The target is a HAD hydrolase-like protein from Campylobacterales.

Target sequence: MINIENIKNIIFDFDGVILDSVELKTQSFAELFKEFTKNKVQELVKYHIQNCGISRYHKIQYFFENILCEEISDKEILNYAKLYSQLTKEKI

Starting nanobody sequence: DVQLVESGGGLVHPGGSLRLSCAASGRSFSRYNMGWFRQAPGKDREFVAAIRRSDGSTYYADSVQGRFTISRDNDKNSVYLQMNSLKPEDTAVYYCAAVRLPLSFDDESQYVYWGRGTQVTVSS

Computed backbone of the complex, before any changes:
């Protein structure tokens, strides 16, 4: 039986570095969306952790369309996915 | 999508003033951070000023601090750049730009929507 917190710790140990890749991606989403309210960002973080196999593009779209209830263009999704990837690289 | 159209450029003598306008069309202008960039002939595009969507905080390049003022009017879907004490070094094409998620307001690569630009020429 694996709970989510144990999975985070195991992933941190198994990536071959001292950094947890799930936690780095979580920090990247939180930083990317830091101008939004804390509870909205926390909803995204929860969705991200529960949906590790879903692409960053879909998570960005979900944040706007499902959490914020706002439309977002493909152009914006692509740009924000690029910024997310830059943030993740900086943390590794 | 958001479309941005700049206006108000022109020819002015050193020490003069111009006011640039950027009209936005499309959704929810109030949800965008807005910036002004400029590109002089033969130079890279550089940051001029930005205004945050959430609280209206403003940011300026050192070269224009104290001379330029950015402002926005969400009711008119417009952003403005008041340029005072103009110098020949301010000669450039000025671009309006928009983004929801800036990590650094002075990084042009973070801005998603761009206008076509308006020419400002400061000359005797």
């Amino acid at each position: 039986m694996i709970n989510i917190e144990n999975i985070k710790n195991i992933i941190f140990d198994f990536d071959g570095v001292i950094l947890d890749s799930v936690e780095l991606k979580t920090q990247s989403f939180a930083e990317l969306f830091k101008e939004f309210t804390k509870n909205k960002v926390q909803e995204l973080v929860k969705y991200h952790i529960q949906n590790c196999g879903i692409s960053r593009y879909h998570k960005i779209q979900y944040f706007f369309e499902n959490i914020l209830c706002e439309e977002i263009s493909d152009k914006e999704i692509l740009n924000y996915a690029k910024l997310y990837s830059q943030l993740t690289k900086e943390k590794i | 999508d958001v479309q941005l159209v700049e206006s108000g450029g022109g020819l002015v003598h050193p020490g003069g003033s111009l006011r640039l306008s950027c009209a936005a069309s499309g959704r929810s202008f109030s949800r965008y951070n807005m910036g002004w960039f400029r590109q002089a002939p033969g130079k890279d595009r550089e940051f001029v000023a930005a205004i945050r969507r959430s609280d209206g905080s403003t940011y300026y390049a050192d070269s224009v601090q104290g001379r330029f003022t950015i402002s926005r009017d969400n009711d008119k879907n417009s952003v403005y750049l008041q340029m005072n004490s103009l110098k020949p070094e301010d000669t450039a094409v000025y671009y309006c730009a928009a983004v929801r998620l800036p990590l650094s307001f002075d990084d042009e690569s973070q801005y998603v929507y761009w206008g076509r630009g308006t020419q400002v020429t400061v000359s005797s």

All structures and effects on binding described here are computed predictions, not laboratory measurements.

## Variant 1: Tyr32His + Leu103Tyr

With Tyr32His + Leu103Tyr, predicted binding drops sharply relative to the starting design, our initial template. In the template, binder Tyr32 in CDR1 lies against target Glu76 and hydrogen-bonds to it, while Leu103 in CDR3 meets target Leu83 and Leu87. The variant cannot be placed reliably, so we cannot tell which change does the damage.

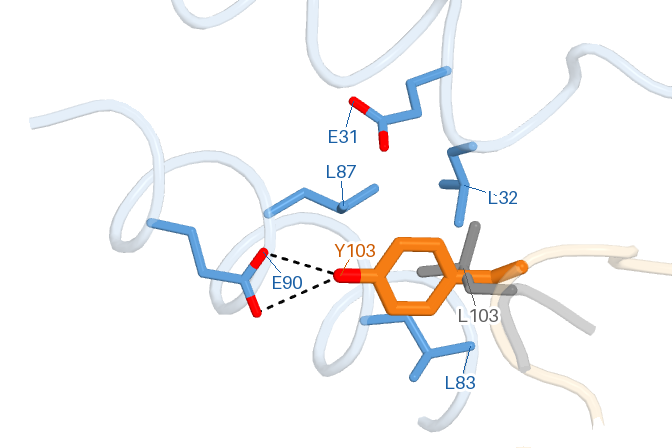
Leu103Tyr near target Leu32, Leu83 and Leu87, with the old side chain gray, the new one orange and target residues blue. Each close-up shows one of several predicted models, with close polar atoms joined by dashes; the discussion ignores those that don't recur across predictions.

## Variant 2: Tyr32Phe + Val99Leu

After Tyr32Phe + Val99Leu, the binder is expected to roughly match the template in affinity. Its Phe32 still rests on target Glu76 but cannot hydrogen-bond, and Leu99 loses valine's marginal contact with target Tyr80. Binder Tyr113 picks up a hydrogen bond to Glu76, which may compensate for the missing hydroxyl. Neither change is kept.

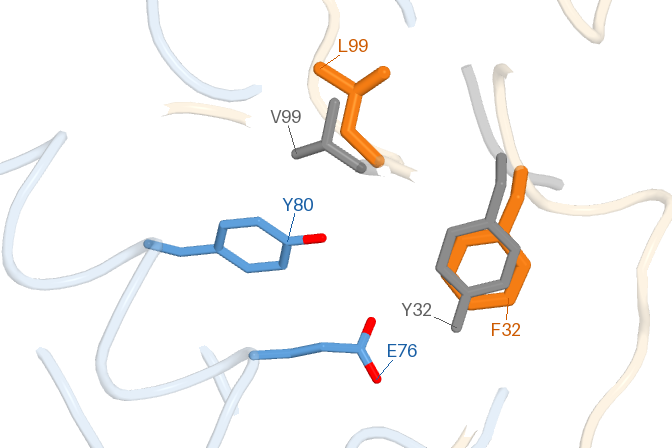
Tyr32Phe + Val99Leu with target Glu76 and Tyr80.

## Variant 3: Arg53Tyr + Arg100Asn

The Arg53Tyr + Arg100Asn variant's computed affinity is lower than the template's. Binder Arg53 normally pairs with target Glu35. Arg100 forms salt bridges to target Glu70 and Glu76, hydrogen-bonds to the Glu71 backbone and lies along Phe64 and Tyr80. No dependable complex emerges for the variant, but removing positive charges from such an acidic site is a likely cause.

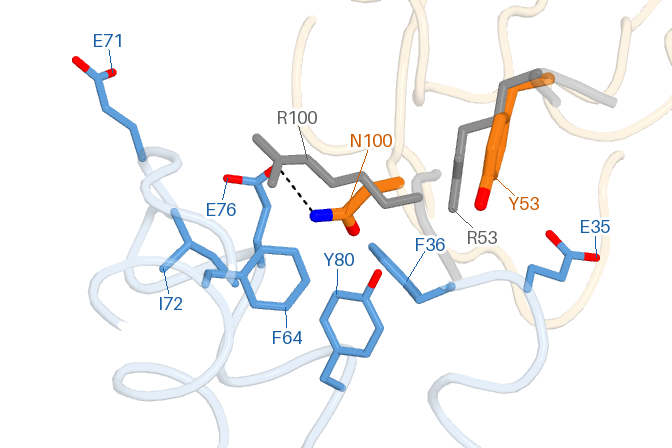
Arg53Tyr + Arg100Asn among target Glu35, Phe64, Glu71, Glu76 and Tyr80.

## Variant 4: Phe105Val + Tyr113Val

Phe105Val + Tyr113Val renders the nanobody a much weaker predicted binder. In the template, Phe105 only grazes target Glu35, whereas Tyr113 hydrogen-bonds to target Ser73 and leans on Glu76. Valine has neither tyrosine's reach nor its hydroxyl, which may explain the loss, though the variant's position is uncertain and Phe105 could matter for loop shape.

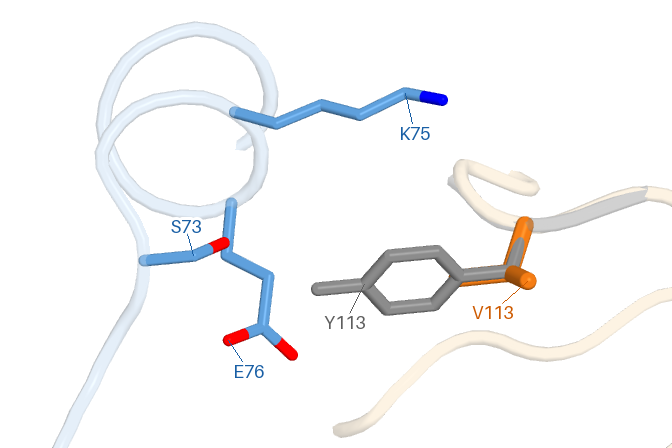
Tyr113Val, superimposed on the template's pose, with target Ser73, Lys75 and Glu76.

## Variant 5: Pro102Gly + Val112Thr

With Pro102Gly + Val112Thr, the modelled grip on the target is far worse. Binder Pro102 hardly reaches target Glu35, while Val112 sits against target Lys75 and Asn79. Glycine could loosen CDR3, and threonine puts a hydroxyl where a methyl was. Without a trustworthy structure of the variant, both explanations remain conjecture.

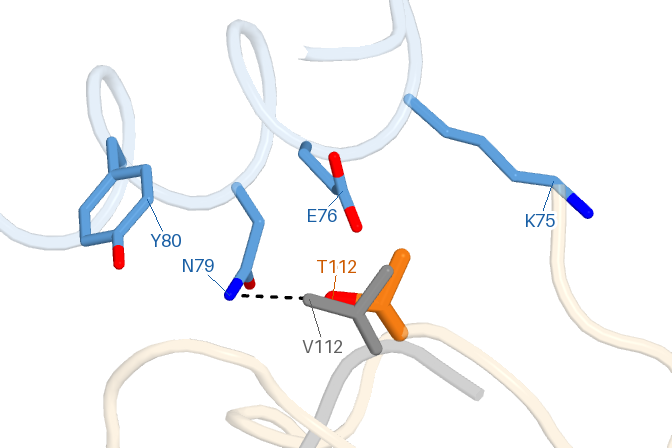
Val112Thr beside target Lys75, Glu76, Asn79 and Tyr80.

## Variant 6: Arg27Tyr + Val99Thr

In the Arg27Tyr + Val99Thr variant, predicted binding is stronger than in the template. Binder position 27 gives up its salt bridge to target Glu71, and the new ring spreads across Glu71, Ile72 and Ser73. Thr99, like the valine before it, only brushes target Tyr80. Elsewhere, binder Leu103 reaches target Leu32, and Tyr113 gains a hydrogen bond to target Glu76.

Broader coverage of the target loop plausibly outweighs the lost ion pair, although the changes are not tested separately. This variant becomes the template.

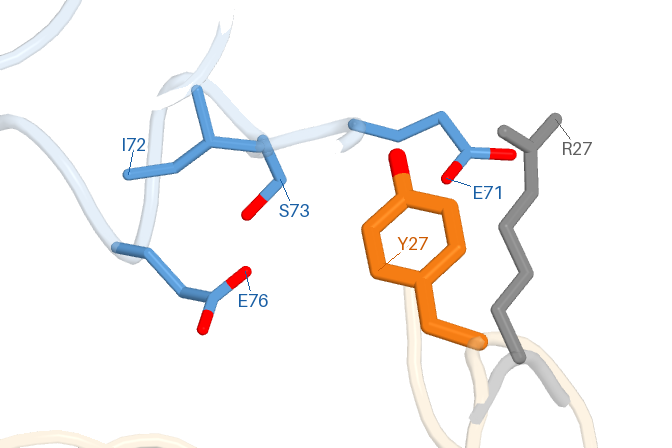
Arg27Tyr alongside target Glu71, Ile72, Ser73 and Glu76.

## Variant 7: Tyr27Ile + Tyr111Lys

For Tyr27Ile + Tyr111Lys, computed binding falls steeply from the new template. The binder loses the ring covering target Glu71 to Ser73, along with Tyr111, which has little contact beyond skimming target Asn79. The new contacts cannot be read with confidence. Isoleucine may cover the loop poorly, or Tyr111 may help support CDR3.

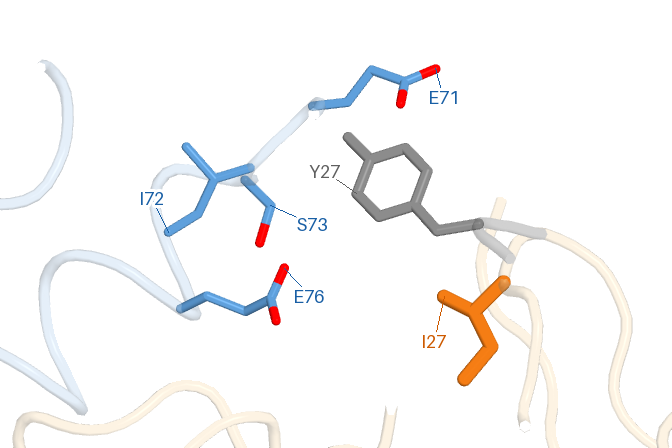
Tyr27Ile, overlaid on the template's pose, with target Glu71, Ile72 and Ser73.

## Variant 8: Leu101Phe + Val112Ala

After Leu101Phe + Val112Ala, the binder shows a large predicted loss in affinity. Its Leu101 occupies a hydrophobic pocket made of target Leu32, Phe33, Phe36, Phe64 and Tyr80, and Val112 fits against the target helix at Lys75, Glu76, Asn79 and Tyr80. The variant finds no convincing placement. The ring may fit the pocket badly, while alanine may leave a gap against the helix.

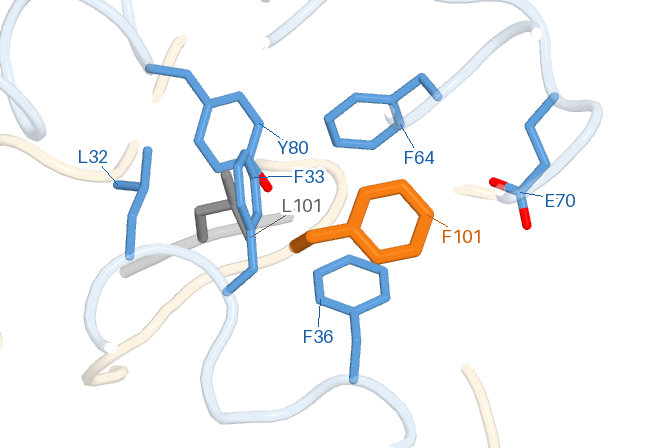
Leu101Phe among target Leu32, Phe33, Phe36, Phe64 and Tyr80.

## Variant 9: Arg52His + Val112Phe

The Arg52His + Val112Phe variant's modelled affinity is far lower than the template's. Binder His52 loses arginine's salt bridge to target Glu35, and Phe112 keeps target Asn79 and Tyr80 but lets go of Lys75 and Glu76. Binder Tyr27, Tyr32 and Arg53 also lose packing. The bulky ring may be shifting the interface, though the missing salt bridge could contribute as well.

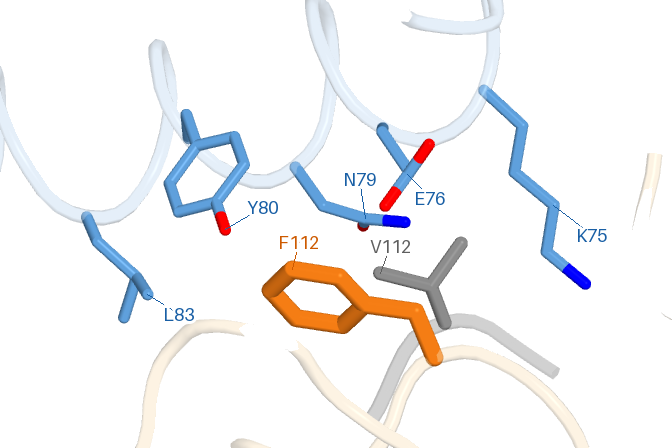
Val112Phe near target Lys75, Glu76, Asn79, Tyr80 and Leu83.

## Variant 10: Pro102Leu

Pro102Leu makes the nanobody a stronger predicted binder. The proline has no consistent target contact, and the leucine only just reaches target Glu35. Binder Tyr27 and Leu103 even lose their packing against target Ile72 and Leu83, respectively, so the contacts do not explain the gain. Perhaps releasing proline's backbone constraint lets CDR3 settle better. The change is carried into the template.

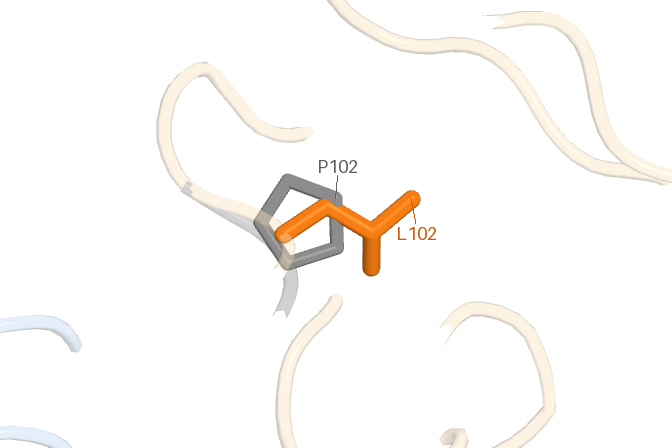
Pro102Leu, with no target residue near enough to be drawn.

## Variant 11: Leu101Tyr

With Leu101Tyr, the binder is expected to hold the target far less well. The tyrosine retains target Leu32 and Tyr80 and reaches Leu83, but loses Phe33, Phe36 and Phe64. Binder Leu103, Val112 and Tyr113 each give up a contact too. This suggests that the larger, hydroxyl-bearing side chain cannot sit where leucine does, and disturbs its neighbours.

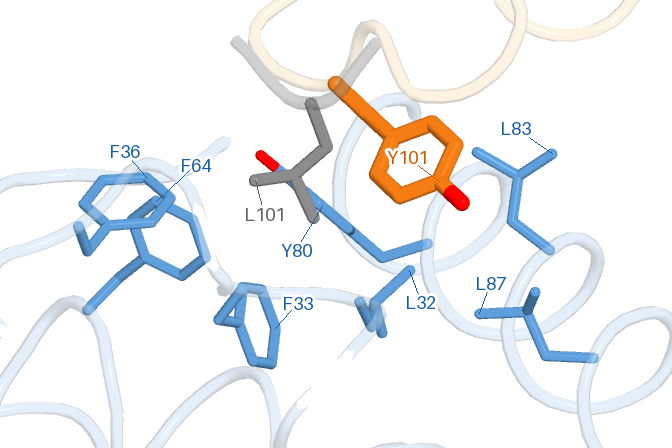
Leu101Tyr with target Leu32, Phe33, Phe36, Phe64, Tyr80 and Leu83.

## Variant 12: Tyr111His + Tyr113Gln

In the Tyr111His + Tyr113Gln variant, the computed association is much weaker than in the template. Binder Tyr111 makes no persistent target contact, but Tyr113 hydrogen-bonds to target Ser73 and Glu76 and rests on the latter. The variant's binding mode is unresolved. Glutamine may be too flexible to replace that ring, although a structural role for Tyr111 remains possible.

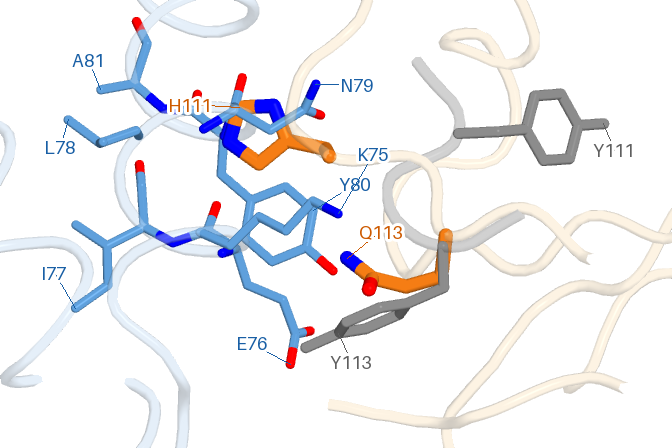
Tyr111His + Tyr113Gln, placed on the template's pose, beside target Lys75 through Ala81.

## Variant 13: Arg52Leu + Leu103Pro

For Arg52Leu + Leu103Pro, predicted binding goes down. Binder Leu52 loses the salt bridge to target Glu35. Pro103 keeps target Leu32 and adds a backbone hydrogen bond to Lys34, but no longer reaches Leu87. Binder Asn33 and the Leu102 backbone now hydrogen-bond to Glu35, yet these additions apparently fail to repay the lost charge pairing and hydrophobic contact.

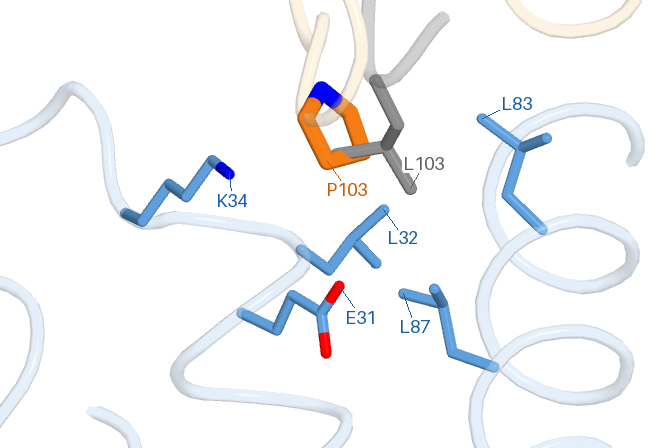
Leu103Pro near target Leu32, Lys34, Leu83 and Leu87.

## Variant 14: Thr99Ser + Leu103Tyr

After Thr99Ser + Leu103Tyr, the binder is predicted to lose affinity. In the current template Thr99 hydrogen-bonds to target Tyr80, and serine preserves that bond. Binder Tyr103 keeps target Leu87 but trades Leu32 for Leu83. Both variants containing Leu103Tyr fare poorly, hinting that this patch prefers leucine, but neither isolates the change.

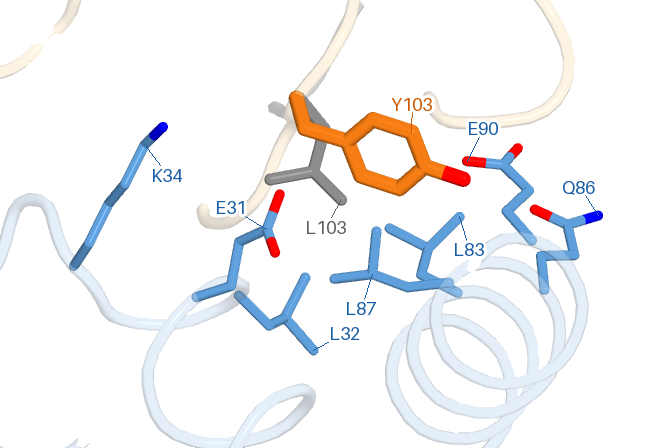
Leu103Tyr among target Leu32, Leu83, Gln86 and Leu87.

## Variant 15: Ser54Lys + Ser109Phe

The Ser54Lys + Ser109Phe variant's expected affinity is higher than the template's. Binder Ser54 scarcely meets target Glu35, whereas Lys54 hydrogen-bonds to its backbone and brings more positive charge to this acidic spot. Phe109 makes little target contact, and the backbone hydrogen bond to target Asn79 passes from binder position 109 to Gln110. Binder Tyr27 also gains packing against target Ile72 and Ser73.

The lysine offers the simpler explanation, but an indirect effect of Phe109 is possible. Both changes enter the template.

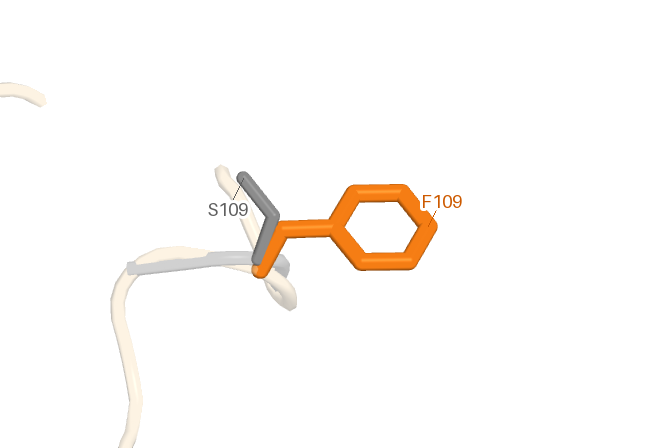
Ser109Phe, with no target residue within drawing distance.

## Variant 16: Leu101Phe

Leu101Phe, now made alone, leaves the binder with far weaker modelled binding. The ring touches the same target residues as leucine: Leu32, Phe33, Phe36, Phe64 and Tyr80. However, the hydrogen bonds from binder Thr99 to target Tyr80 and from the Gln110 backbone to target Asn79 disappear. The pocket seems to admit the extra bulk only at the expense of the surrounding loop's fit, and the template stands.

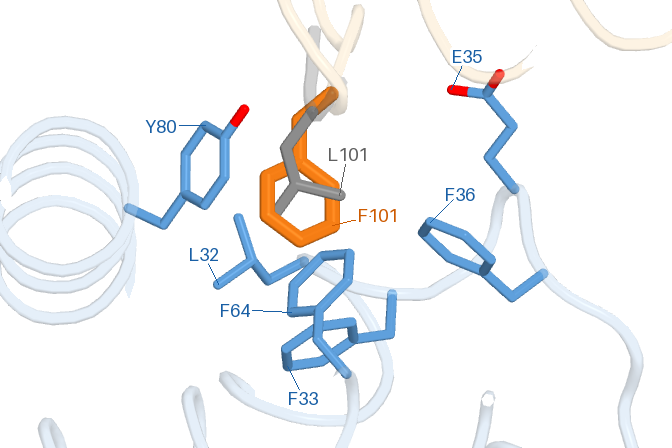
Leu101Phe surrounded by target Leu32, Phe33, Phe36, Phe64 and Tyr80.

## The resulting design and the target's preferences

The best design is variant 15, which carries Arg27Tyr + Ser54Lys + Val99Thr + Pro102Leu + Ser109Phe. Its predicted binding is far better than that of the start, and its interface is modelled with confidence.

Final sequence: DVQLVESGGGLVHPGGSLRLSCAASGYSFSRYNMGWFRQAPGKDREFVAAIRRKDGSTYYADSVQGRFTISRDNDKNSVYLQMNSLKPEDTAVYYCAATRLLLSFDDEFQYVYWGRGTQVTVSS

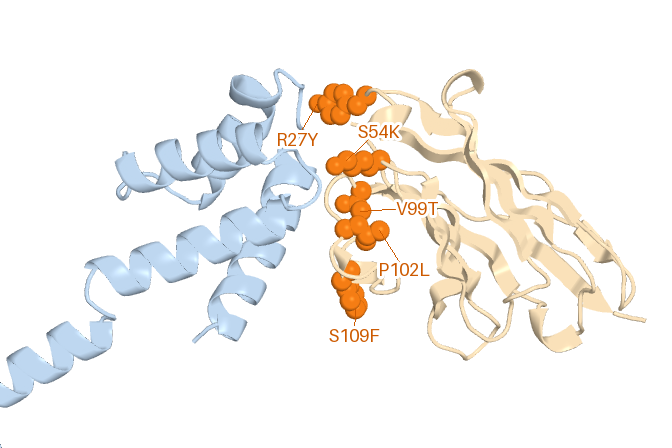
The whole final complex, with the target pale blue, the binder pale orange and side chains that differ from the start as orange spheres.

The predictions favor a CDR3 with modestly sized aliphatic side chains facing the target's helices. The clearest case is binder Leu101 in the phenylalanine-rich pocket, where either phenylalanine or tyrosine alone is very costly. Leu103 against target Leu32 and Leu87, and Val112 against the helix from Lys75 to Tyr80, point the same way, though only through paired changes.

Around that core, the favored design meets the target's glutamates with positive charge: binder Arg100 at Glu70 and Glu76, Arg31 at Glu70, and Arg52, Arg53 and Lys54 around Glu35. Binder Tyr32 and Tyr113 supply hydroxyls to target Glu76, although the one on Tyr32 looks dispensable, and Thr99 hydrogen-bonds to target Tyr80. At binder position 27, a ring across the target loop appears preferable to a charge, and at 102 leucine is favored over proline despite little contact.

The predictions argue against aromatics at 101 and, less directly, against replacing Leu103 or Val112, removing the arginines at 52, 53 and 100, or giving up the tyrosines at 111 and 113.